# Substitutions in a nanobody designed against protein disulfide-isomerase

The target is protein disulfide-isomerase from Pirellulaceae, possibly a single domain of it.

Target sequence: MTWHRTLRAGWQEARRRNVPMVIYISTDHCVYCDAMKRDTWCDETVEQRVSQDFVAILLTPQENQATLGRIDVSAYPTTLIGVPEGKIVGHRTGYQPAAAVHQFLSEALKR

Starting nanobody, numbered sequentially along the chain: QVQLVESGGGLVQPGRSLRLSCAASGYTFSPLYMAWYRQAPGKQRELVASIIDFDLPYYADSVKGRFTISRDNGKNTVYLQMNSLKPEDTAVYYCNVGDKDYWGQGTQVTVSS

The two are predicted to dock like this:
């Protein structure tokens, strides 16, 4: 699965494909971020679903300070769902195992 | 709390231009998403243009090439430059910001000969 490292690159791809975005906000020295990377983003069914139906974007304060200054990030990790028009339609703070991410992806898009 | 104030509407002839502004107040951070919607009488509110981050715009097909969205992040203000106006652009124009359903009171745009 390919992670876009900027919102611009990911959003341009999401528009081209006309699919939503999964935006994962992570930081260094974050036990829960490391766990979610291991358990959730490496899960085969999550990876297949996100690769097929979404554009995946990874943002960090180390590389994306300006963009993250525009988002209400209270803790790491944070996962957002965005639509190609640019509106954020899902916001979940904290660790999510694979089953929770599947539910989050489904619920955010039913709105 | 959050307040949105639209301005710049009016009555103009077809082919003319208008520039709409929307000032957002009450934010503790500069919002990622800013957008313009419009609602004509008897119709549903529809997205006209949106802009995310600095200059990553999106336009409805009906306004591509005629309208330009922009924002001033220092003022939390979004603009809509509307060129080559047509009677079918007649509507109340609303701004929408952030990930919540905050809406202003709207500004009337009327395009009539």
């Amino acid at each position: 699965m390919t992670w876009h490292r900027t919102l611009r690159a990911g959003w341009q791809e999401a528009r081209r494909r006309n699919v939503p975005m999964v935006i994962y906000i992570s930081t260094d020295h974050c036990v829960y971020c490391d766990a979610m990377k291991r358990d959730t983003w490496c899960d085969e069914t999550v990876e297949q679903r996100v690769s097929q139906d979404f554009v995946a974007i990874l943002l960090t304060p180390q590389e994306n300070q300006a963009t993250l200054g525009r988002i209400d990030v209270s803790a790491y990790p944070t996962t957002l769902i965005g639509v190609p028009e640019g509106k954020i339609v899902g916001h979940r703070t904290g660790y999510q195992p694979a089953a929770a991410v599947h539910q989050f992806l489904s619920e955010a898009l039913k709105r | 709390q959050v307040q949105l104030v639209e301005s710049g509407g009016g009555l103009v002839q077809p082919g003319r231009s208008l520039r709409l502004s929307c000032a957002a107040s009450g934010y503790t951070f500069s919002p990622l998403y800013m957008a313009w919607y419009r609602q004509a009488p008897g119709k549903q509110r529809e997205l006209v243009a949106s802009i995310i981050d600095f200059d990553l715009p999106y336009y409805a097909d009906s306004v591509k090439g005629r309208f330009t969205i922009s924002r001033d992040n220092g003022k939390n203000t979004v603009y809509l430059q509307m060129n080559s106006l047509k009677p079918e652009d007649t509507a109340v124009y609303y701004c929408n910001v952030g990930d919540k359903d905050y809406w202003g009171q709207g500004t009337q745009v009327t395009v009539s000969s």

All structures and outcomes here are computed rather than measured, so real binding may differ.

## Step 1: Asp99Ile

What does a hydrophobic side chain do at position 99 of the binder's CDR3? Asp99Ile leaves predicted binding about the same. The aspartate rests against the target's Ile88, and isoleucine also reaches the target's Ile71, but the extra nonpolar contact brings no clear benefit. The starting design remains the parent sequence.

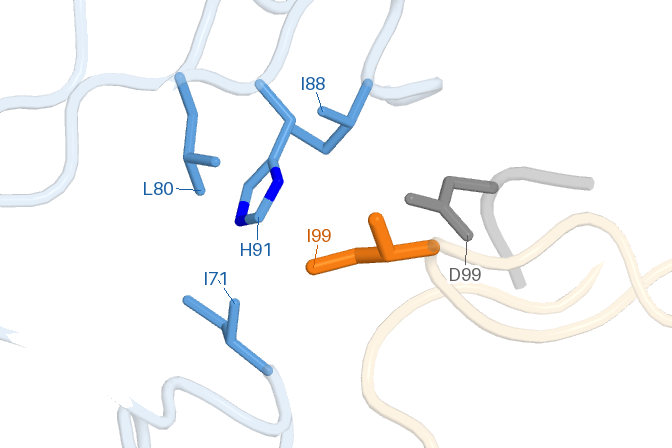
Asp99Ile near the target's Ile71, Ile88 and His91, with the old side chain gray, the new one orange and target residues blue. Each close-up shows one of several predicted models, with close polar atoms joined by dashes; the text goes by what most predictions agree on, which may be fewer bonds.

## Step 2: Pro57Thr

How does threonine compare with proline in CDR2? Pro57Thr is predicted to bind more tightly and becomes the parent sequence.

Both residues hydrogen-bond through their backbone to the target's Arg15, so the differences lie elsewhere. The binder's Asp53 gains contact with the target's Leu7 and Thr67, and its Phe54 with the target's Ala66, while its Leu32 loses touch with Leu7. Removing the rigid proline ring may let the loop settle more comfortably.

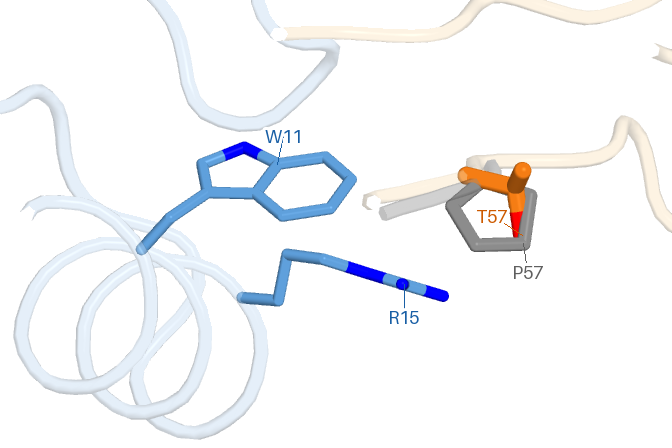
Pro57Thr beside the target's Trp11 and Arg15.

## Step 3: Tyr33His

Can histidine stand in for tyrosine in CDR1? Tyr33His is expected to reduce affinity, so tyrosine stays. Either ring lies against the target's Gly86 and Lys87, and the contacts alone do not explain the difference. The smaller, more polar histidine may cover the glycine and the lysine's hydrocarbon stem less well.

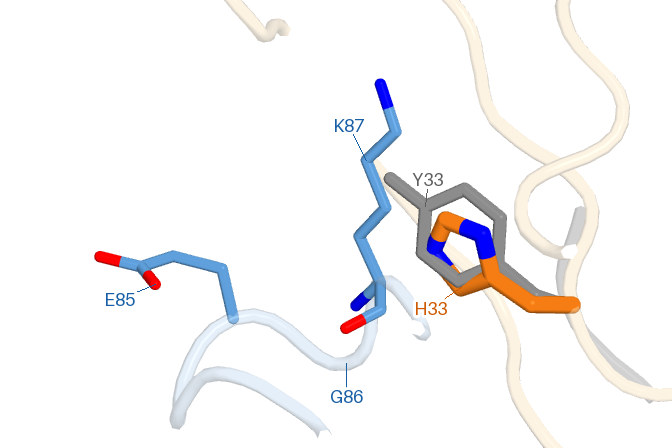
Tyr33His beside the target's Glu85, Gly86 and Lys87.

## Step 4: Phe29Ile + Tyr33His

What happens when two CDR1 aromatics change together? With Phe29Ile + Tyr33His, predicted binding is far weaker, and the pair is dropped.

In the parent sequence, Phe29 lies across the target's Arg70, Ile71 and Asp72, while Tyr33 covers its Gly86 and Lys87. The variant cannot be placed reliably on the target, so its contacts are unknown. Tyr33His alone cost less, suggesting that losing the phenylalanine adds to the damage.

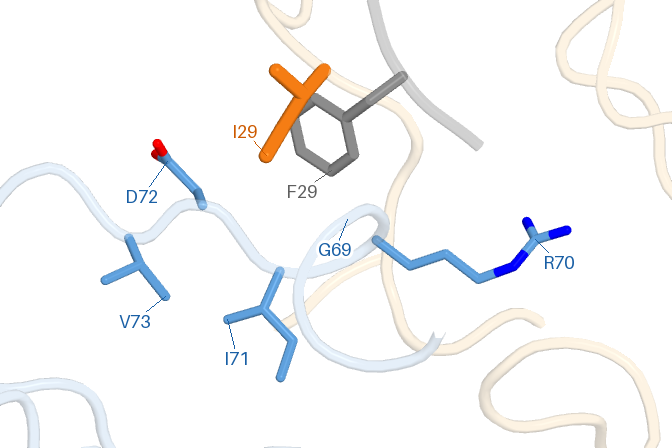
Phe29Ile beside the target's loop region from Gly69 to Val73.

## Step 5: Ser30Leu + Tyr58Leu

How do leucines fare in CDR1 and CDR2? Ser30Leu + Tyr58Leu ranks lower than the parent sequence and is set aside.

The binder's Ser30 gives up a hydrogen bond to the target's Arg70 for nonpolar contact with Arg70 and Ile71. Leucine at binder position 58 touches the same target residues as tyrosine: Trp11, Arg15 and Glu85. The lost bond, the lost aromatic ring or both could be responsible.

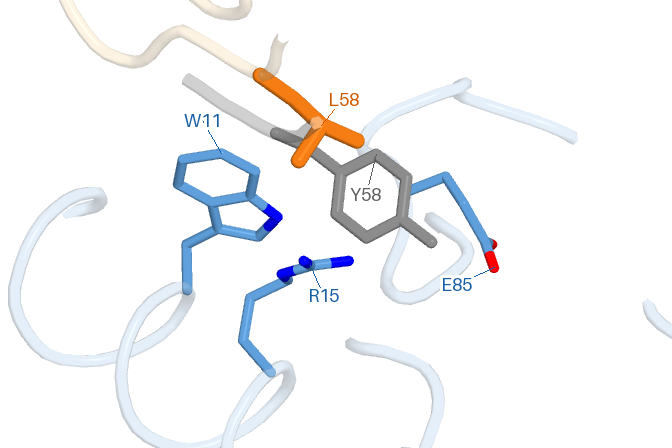
Tyr58Leu beside the target's Trp11, Arg15 and Glu85.

## Step 6: Phe54Ile

Does CDR2 need a ring at position 54? Phe54Ile is expected to enhance affinity and is carried forward.

Phenylalanine sits against the target's Ala66 and Arg70, whereas isoleucine only grazes Arg70. The binder also loses hydrogen bonds from Ser30 and Asn73 to that arginine, along with Asp53's contact with the target's Leu7. These losses do not account for a gain, though a bulky ring may be awkward here.

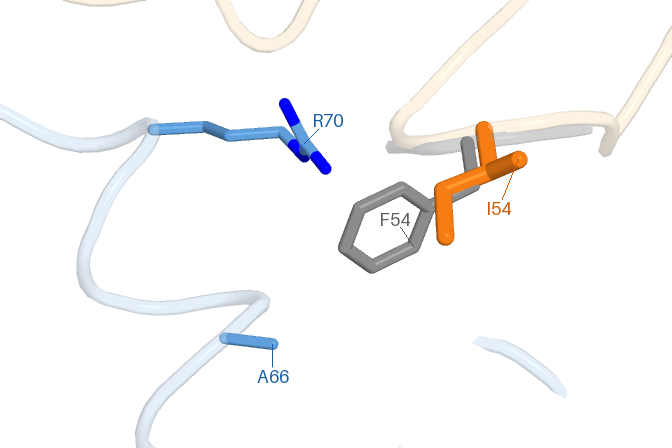
Phe54Ile near the target's Ala66 and Arg70.

## Step 7: Tyr33Asp + Ile52Phe

What follows from an acid in CDR1 and a larger hydrophobe in CDR2? Tyr33Asp + Ile52Phe is predicted to bind much more weakly, and neither substitution is kept.

The nanobody docks differently. Its residue 33 leaves the target's Gly86 and Lys87 for Arg70. Its residue 52, formerly against the target's Leu7, Trp11 and Gly86, now meets Leu7, Thr67, Arg70 and Ile71. Either substitution could have unsettled the original arrangement.

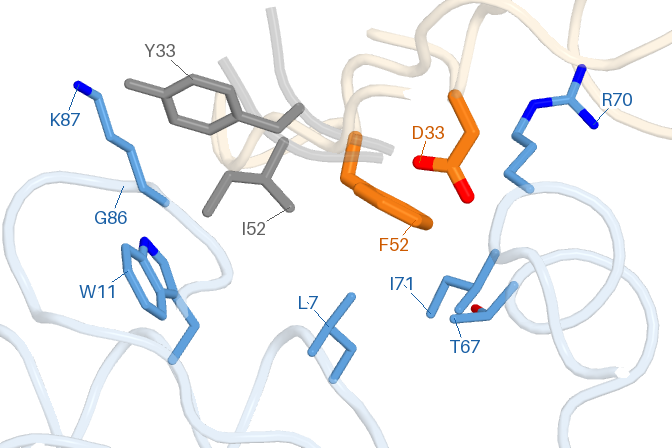
Tyr33Asp + Ile52Phe with the target's Leu7, Trp11, Arg70, Gly86 and Lys87 among the residues drawn.

## Step 8: Ile54Gly + Asp99Glu

What about removing a CDR2 side chain while lengthening an acid in CDR3? Predicted binding is stronger with Ile54Gly + Asp99Glu, which becomes the parent sequence.

Glycine, like isoleucine, hardly meets the target's Arg70. Glutamate keeps the contact with the target's Ile88 and, being a carbon longer than aspartate, reaches and hydrogen-bonds to its His91. The binder's Gly98 gains a backbone hydrogen bond to the target's Lys87, and Ser30 recovers its bond to Arg70. The target's Leu7 regains the binder's Asp53 but loses its Leu56. Both substitutions may contribute.

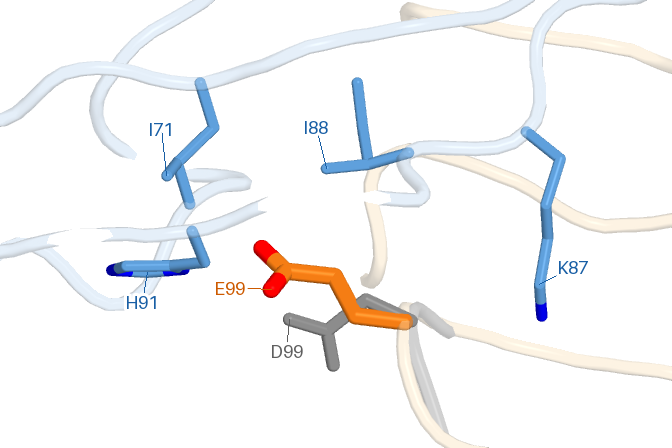
Asp99Glu beside the target's Ile71, Lys87, Ile88 and His91.

## Step 9: Tyr33Asp + Gly54Ile

How does the binder respond to aspartate at 33 with isoleucine back at 54? Tyr33Asp + Gly54Ile ranks far lower and is discarded.

The aspartate forms a salt bridge with the target's Lys87 and a hydrogen bond to its Ile88 backbone, but leaves Gly86. Isoleucine remains at the fringe of the target's Arg70. Meanwhile, the binder's Phe29, Ser30 and Leu32 lose their packing or hydrogen bonds with that arginine, which may outweigh the new polar contacts.

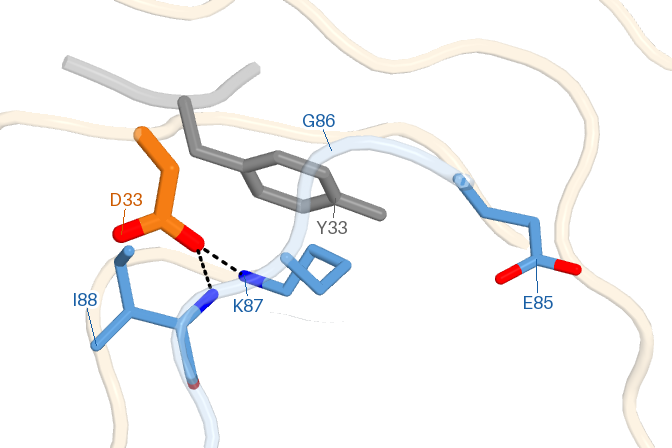
Tyr33Asp beside the target's Glu85, Gly86, Lys87 and Ile88.

## Step 10: Pro31Thr + Ile52Phe

What does threonine in CDR1 do alongside phenylalanine in CDR2? Pro31Thr + Ile52Phe is expected to reduce affinity sharply, so the parent sequence stands.

Proline only brushes the target's Arg70, while threonine hydrogen-bonds to its backbone. Phenylalanine keeps isoleucine's target partners, Leu7, Trp11 and Gly86, and adds Met21. Yet the binder's Phe29, Ser30 and Leu32 again lose interactions with Arg70. The larger ring might displace the neighboring loop, but this pair cannot separate the causes.

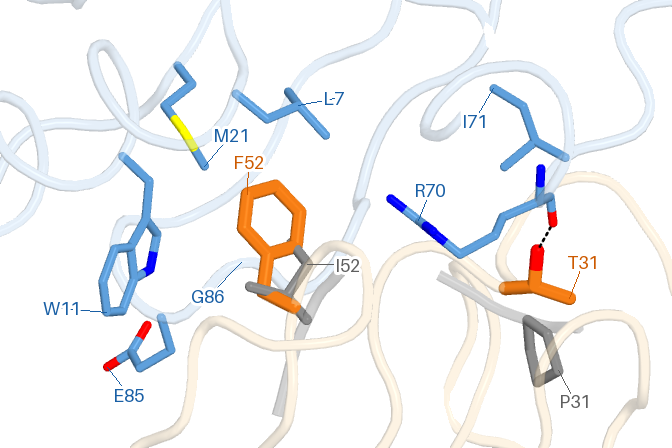
Pro31Thr + Ile52Phe with the target's Leu7, Trp11, Met21, Arg70 and Gly86 among the residues drawn.

## Step 11: Tyr33Asp

What does aspartate at binder position 33 do by itself? Predicted binding is far weaker with Tyr33Asp, and tyrosine is retained.

The salt bridge to the target's Lys87 and the bond to its Ile88 backbone reappear, as do CDR1's losses at the target's Arg70. This substitution is therefore enough to cause them. Together with the histidine result, that suggests a broad ring over Gly86 and Lys87 matters more than matching the lysine's charge.

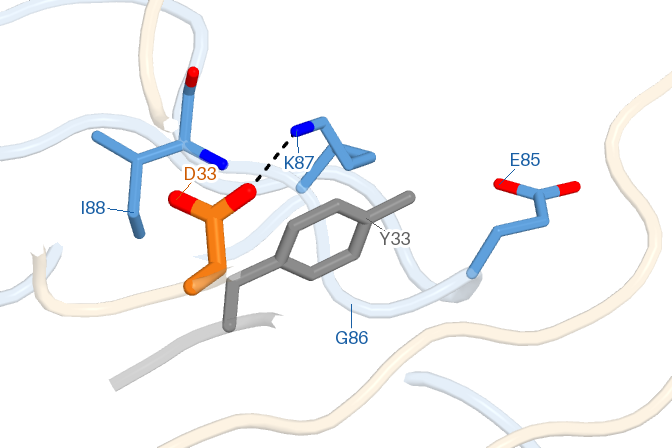
Tyr33Asp with the target's stretch from Glu85 to Ile88.

## Step 12: Glu99Leu

Can leucine take the place of the CDR3 glutamate? Glu99Leu is predicted to bind much more weakly and is not adopted.

Leucine still touches the target's Ile88 but loses the packing and hydrogen bond with His91. The backbone bonds from the binder's Gly98 and Lys100 to the target's Lys87 disappear too. Since aspartate and isoleucine performed alike earlier, this position seems to reward a polar group with enough reach, rather than charge or hydrophobicity alone.

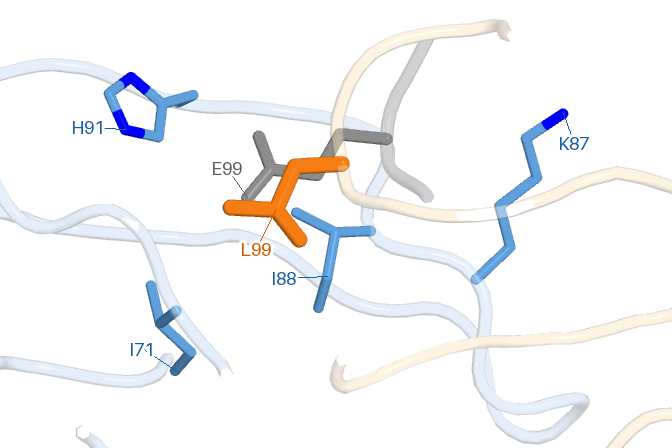
Glu99Leu beside the target's Ile71, Lys87, Ile88 and His91.

## Step 13: Pro31Thr

What is the effect of threonine at binder position 31 alone? Pro31Thr ranks about level with the parent sequence, which is kept.

Threonine turns a glancing contact with the target's Arg70 into a backbone-to-backbone hydrogen bond, while the binder's Phe29 comes away from the target's Arg70, Ile71 and Asp72. The gain and loss may cancel. This points to Ile52Phe as the likelier culprit in step 10, although it is never tested alone.

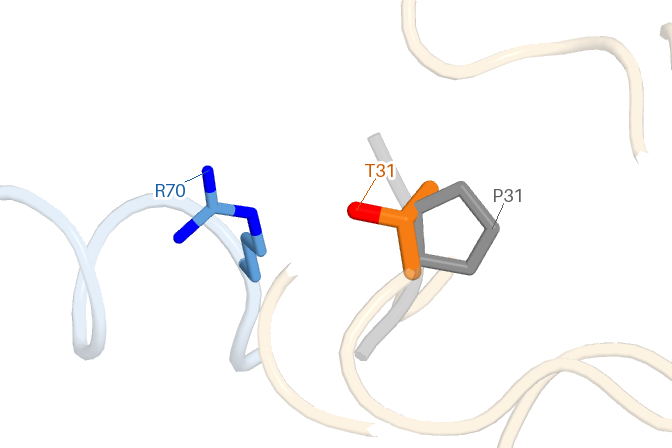
Pro31Thr beside the target's Arg70.

## Step 14: Leu32Arg + Gly98Ala

How do a positive charge in CDR1 and an added methyl group in CDR3 fare? Leu32Arg + Gly98Ala ranks far lower and is left behind.

No dependable binding arrangement emerges. In the parent sequence, Leu32 nestles among the target's Leu7, Arg70, Ile71 and Ile88 and pairs with the Arg70 backbone, while Gly98 bonds to the target's Lys87. Arginine would bring charge into a largely nonpolar site beside another arginine, and alanine could strain the loop. Their shares are unknown.

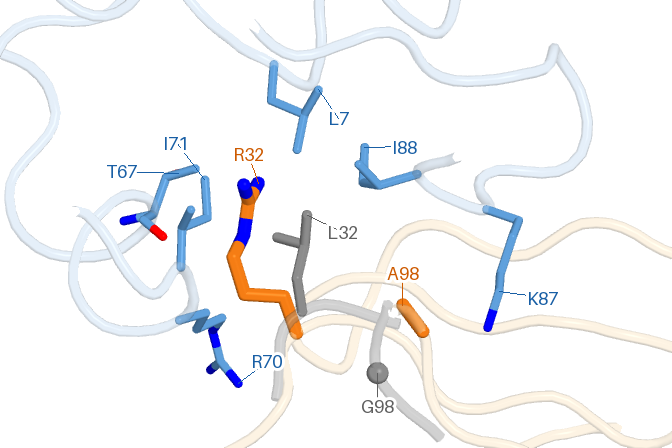
Leu32Arg + Gly98Ala laid onto the parent sequence's pose, near the target's Leu7, Arg70, Ile71, Lys87 and Ile88.

## Step 15: Gly54Trp

What does the largest side chain do at CDR2 position 54? Gly54Trp is expected to reduce affinity, so glycine stays. Tryptophan leans on the target's Arg70, which glycine scarcely reaches, and the binder's Leu56 regains the target's Leu7. As with phenylalanine, more contact comes with a poorer prediction, suggesting that large rings suit this spot badly.

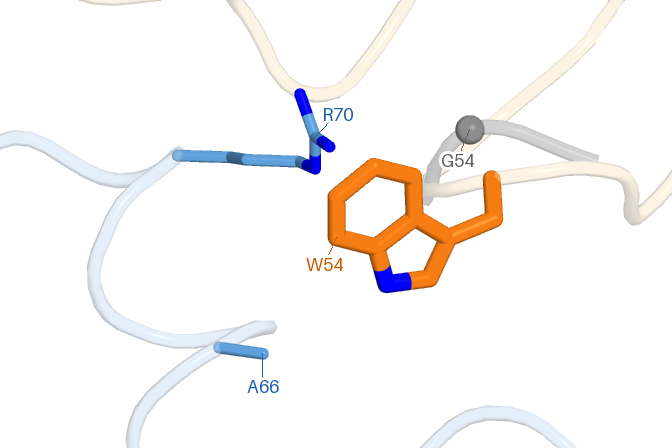
Gly54Trp near the target's Ala66 and Arg70.

## Step 16: Ser30Glu

How does an acid compare with serine at CDR1 position 30? Ser30Glu makes no appreciable difference to predicted binding, and serine remains.

Glutamate replaces the hydrogen bond to the target's Arg70 with packing and a salt bridge, while the binder's Lys100 loses its backbone bond to the target's Lys87. The arginine already pairs with the binder's Asp53, so another acid may add little.

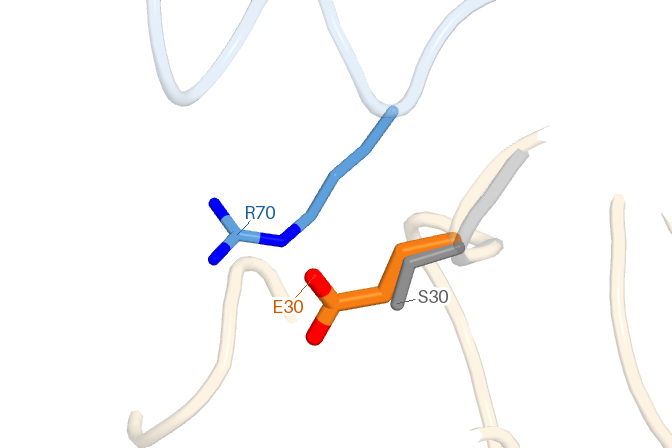
Ser30Glu beside the target's Arg70.

## The final design and what the target wants

The best design comes from step 8. It differs from the start by Phe54Gly + Pro57Thr + Asp99Glu and is predicted to bind far more tightly, with a confidently modelled interface.

Final sequence: QVQLVESGGGLVQPGRSLRLSCAASGYTFSPLYMAWYRQAPGKQRELVASIIDGDLTYYADSVKGRFTISRDNGKNTVYLQMNSLKPEDTAVYYCNVGEKDYWGQGTQVTVSS

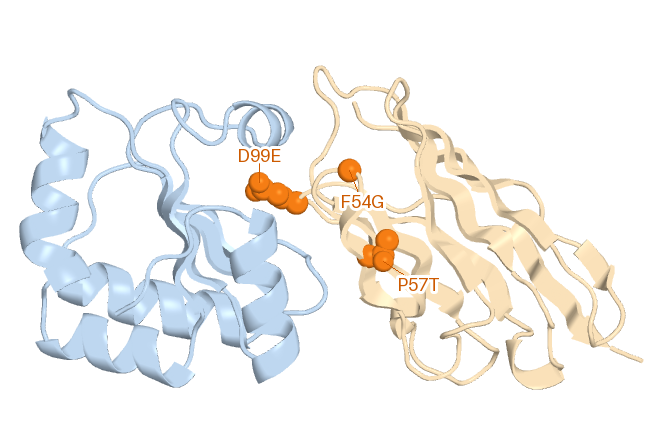
The final complex, with the target pale blue, the binder pale orange and side chains that differ from the start as orange spheres.

The predictions favor a binder that holds the target's Arg70 and its Glu85 to Ile88 loop together. Around Arg70, that means an aromatic Phe29, a polar serine or glutamate at 30, a hydrophobic Leu32 with its backbone bond intact, and an acidic Asp53. Over the target's Gly86 and Lys87, binder position 33 does best with tyrosine.

In CDR2, the favored design sets the aliphatic Ile52 and Leu56 and the aromatic Tyr58 against the target's Trp11, with Asp55 pairing with its Arg8. Position 54 prefers a smaller, nonaromatic residue, and 57 prefers threonine to proline. In CDR3, glutamate at 99 reaches the target's His91, with the neighboring backbone bonded to Lys87.

The predictions argue against histidine or aspartate at binder position 33, large rings at 54 and leucine at 99. Phenylalanine at 52, isoleucine at 29 and arginine at 32 are also suspect, though each appears only in combination. An added contact or salt bridge seems worth little if it loosens CDR1's hold on the target's Arg70.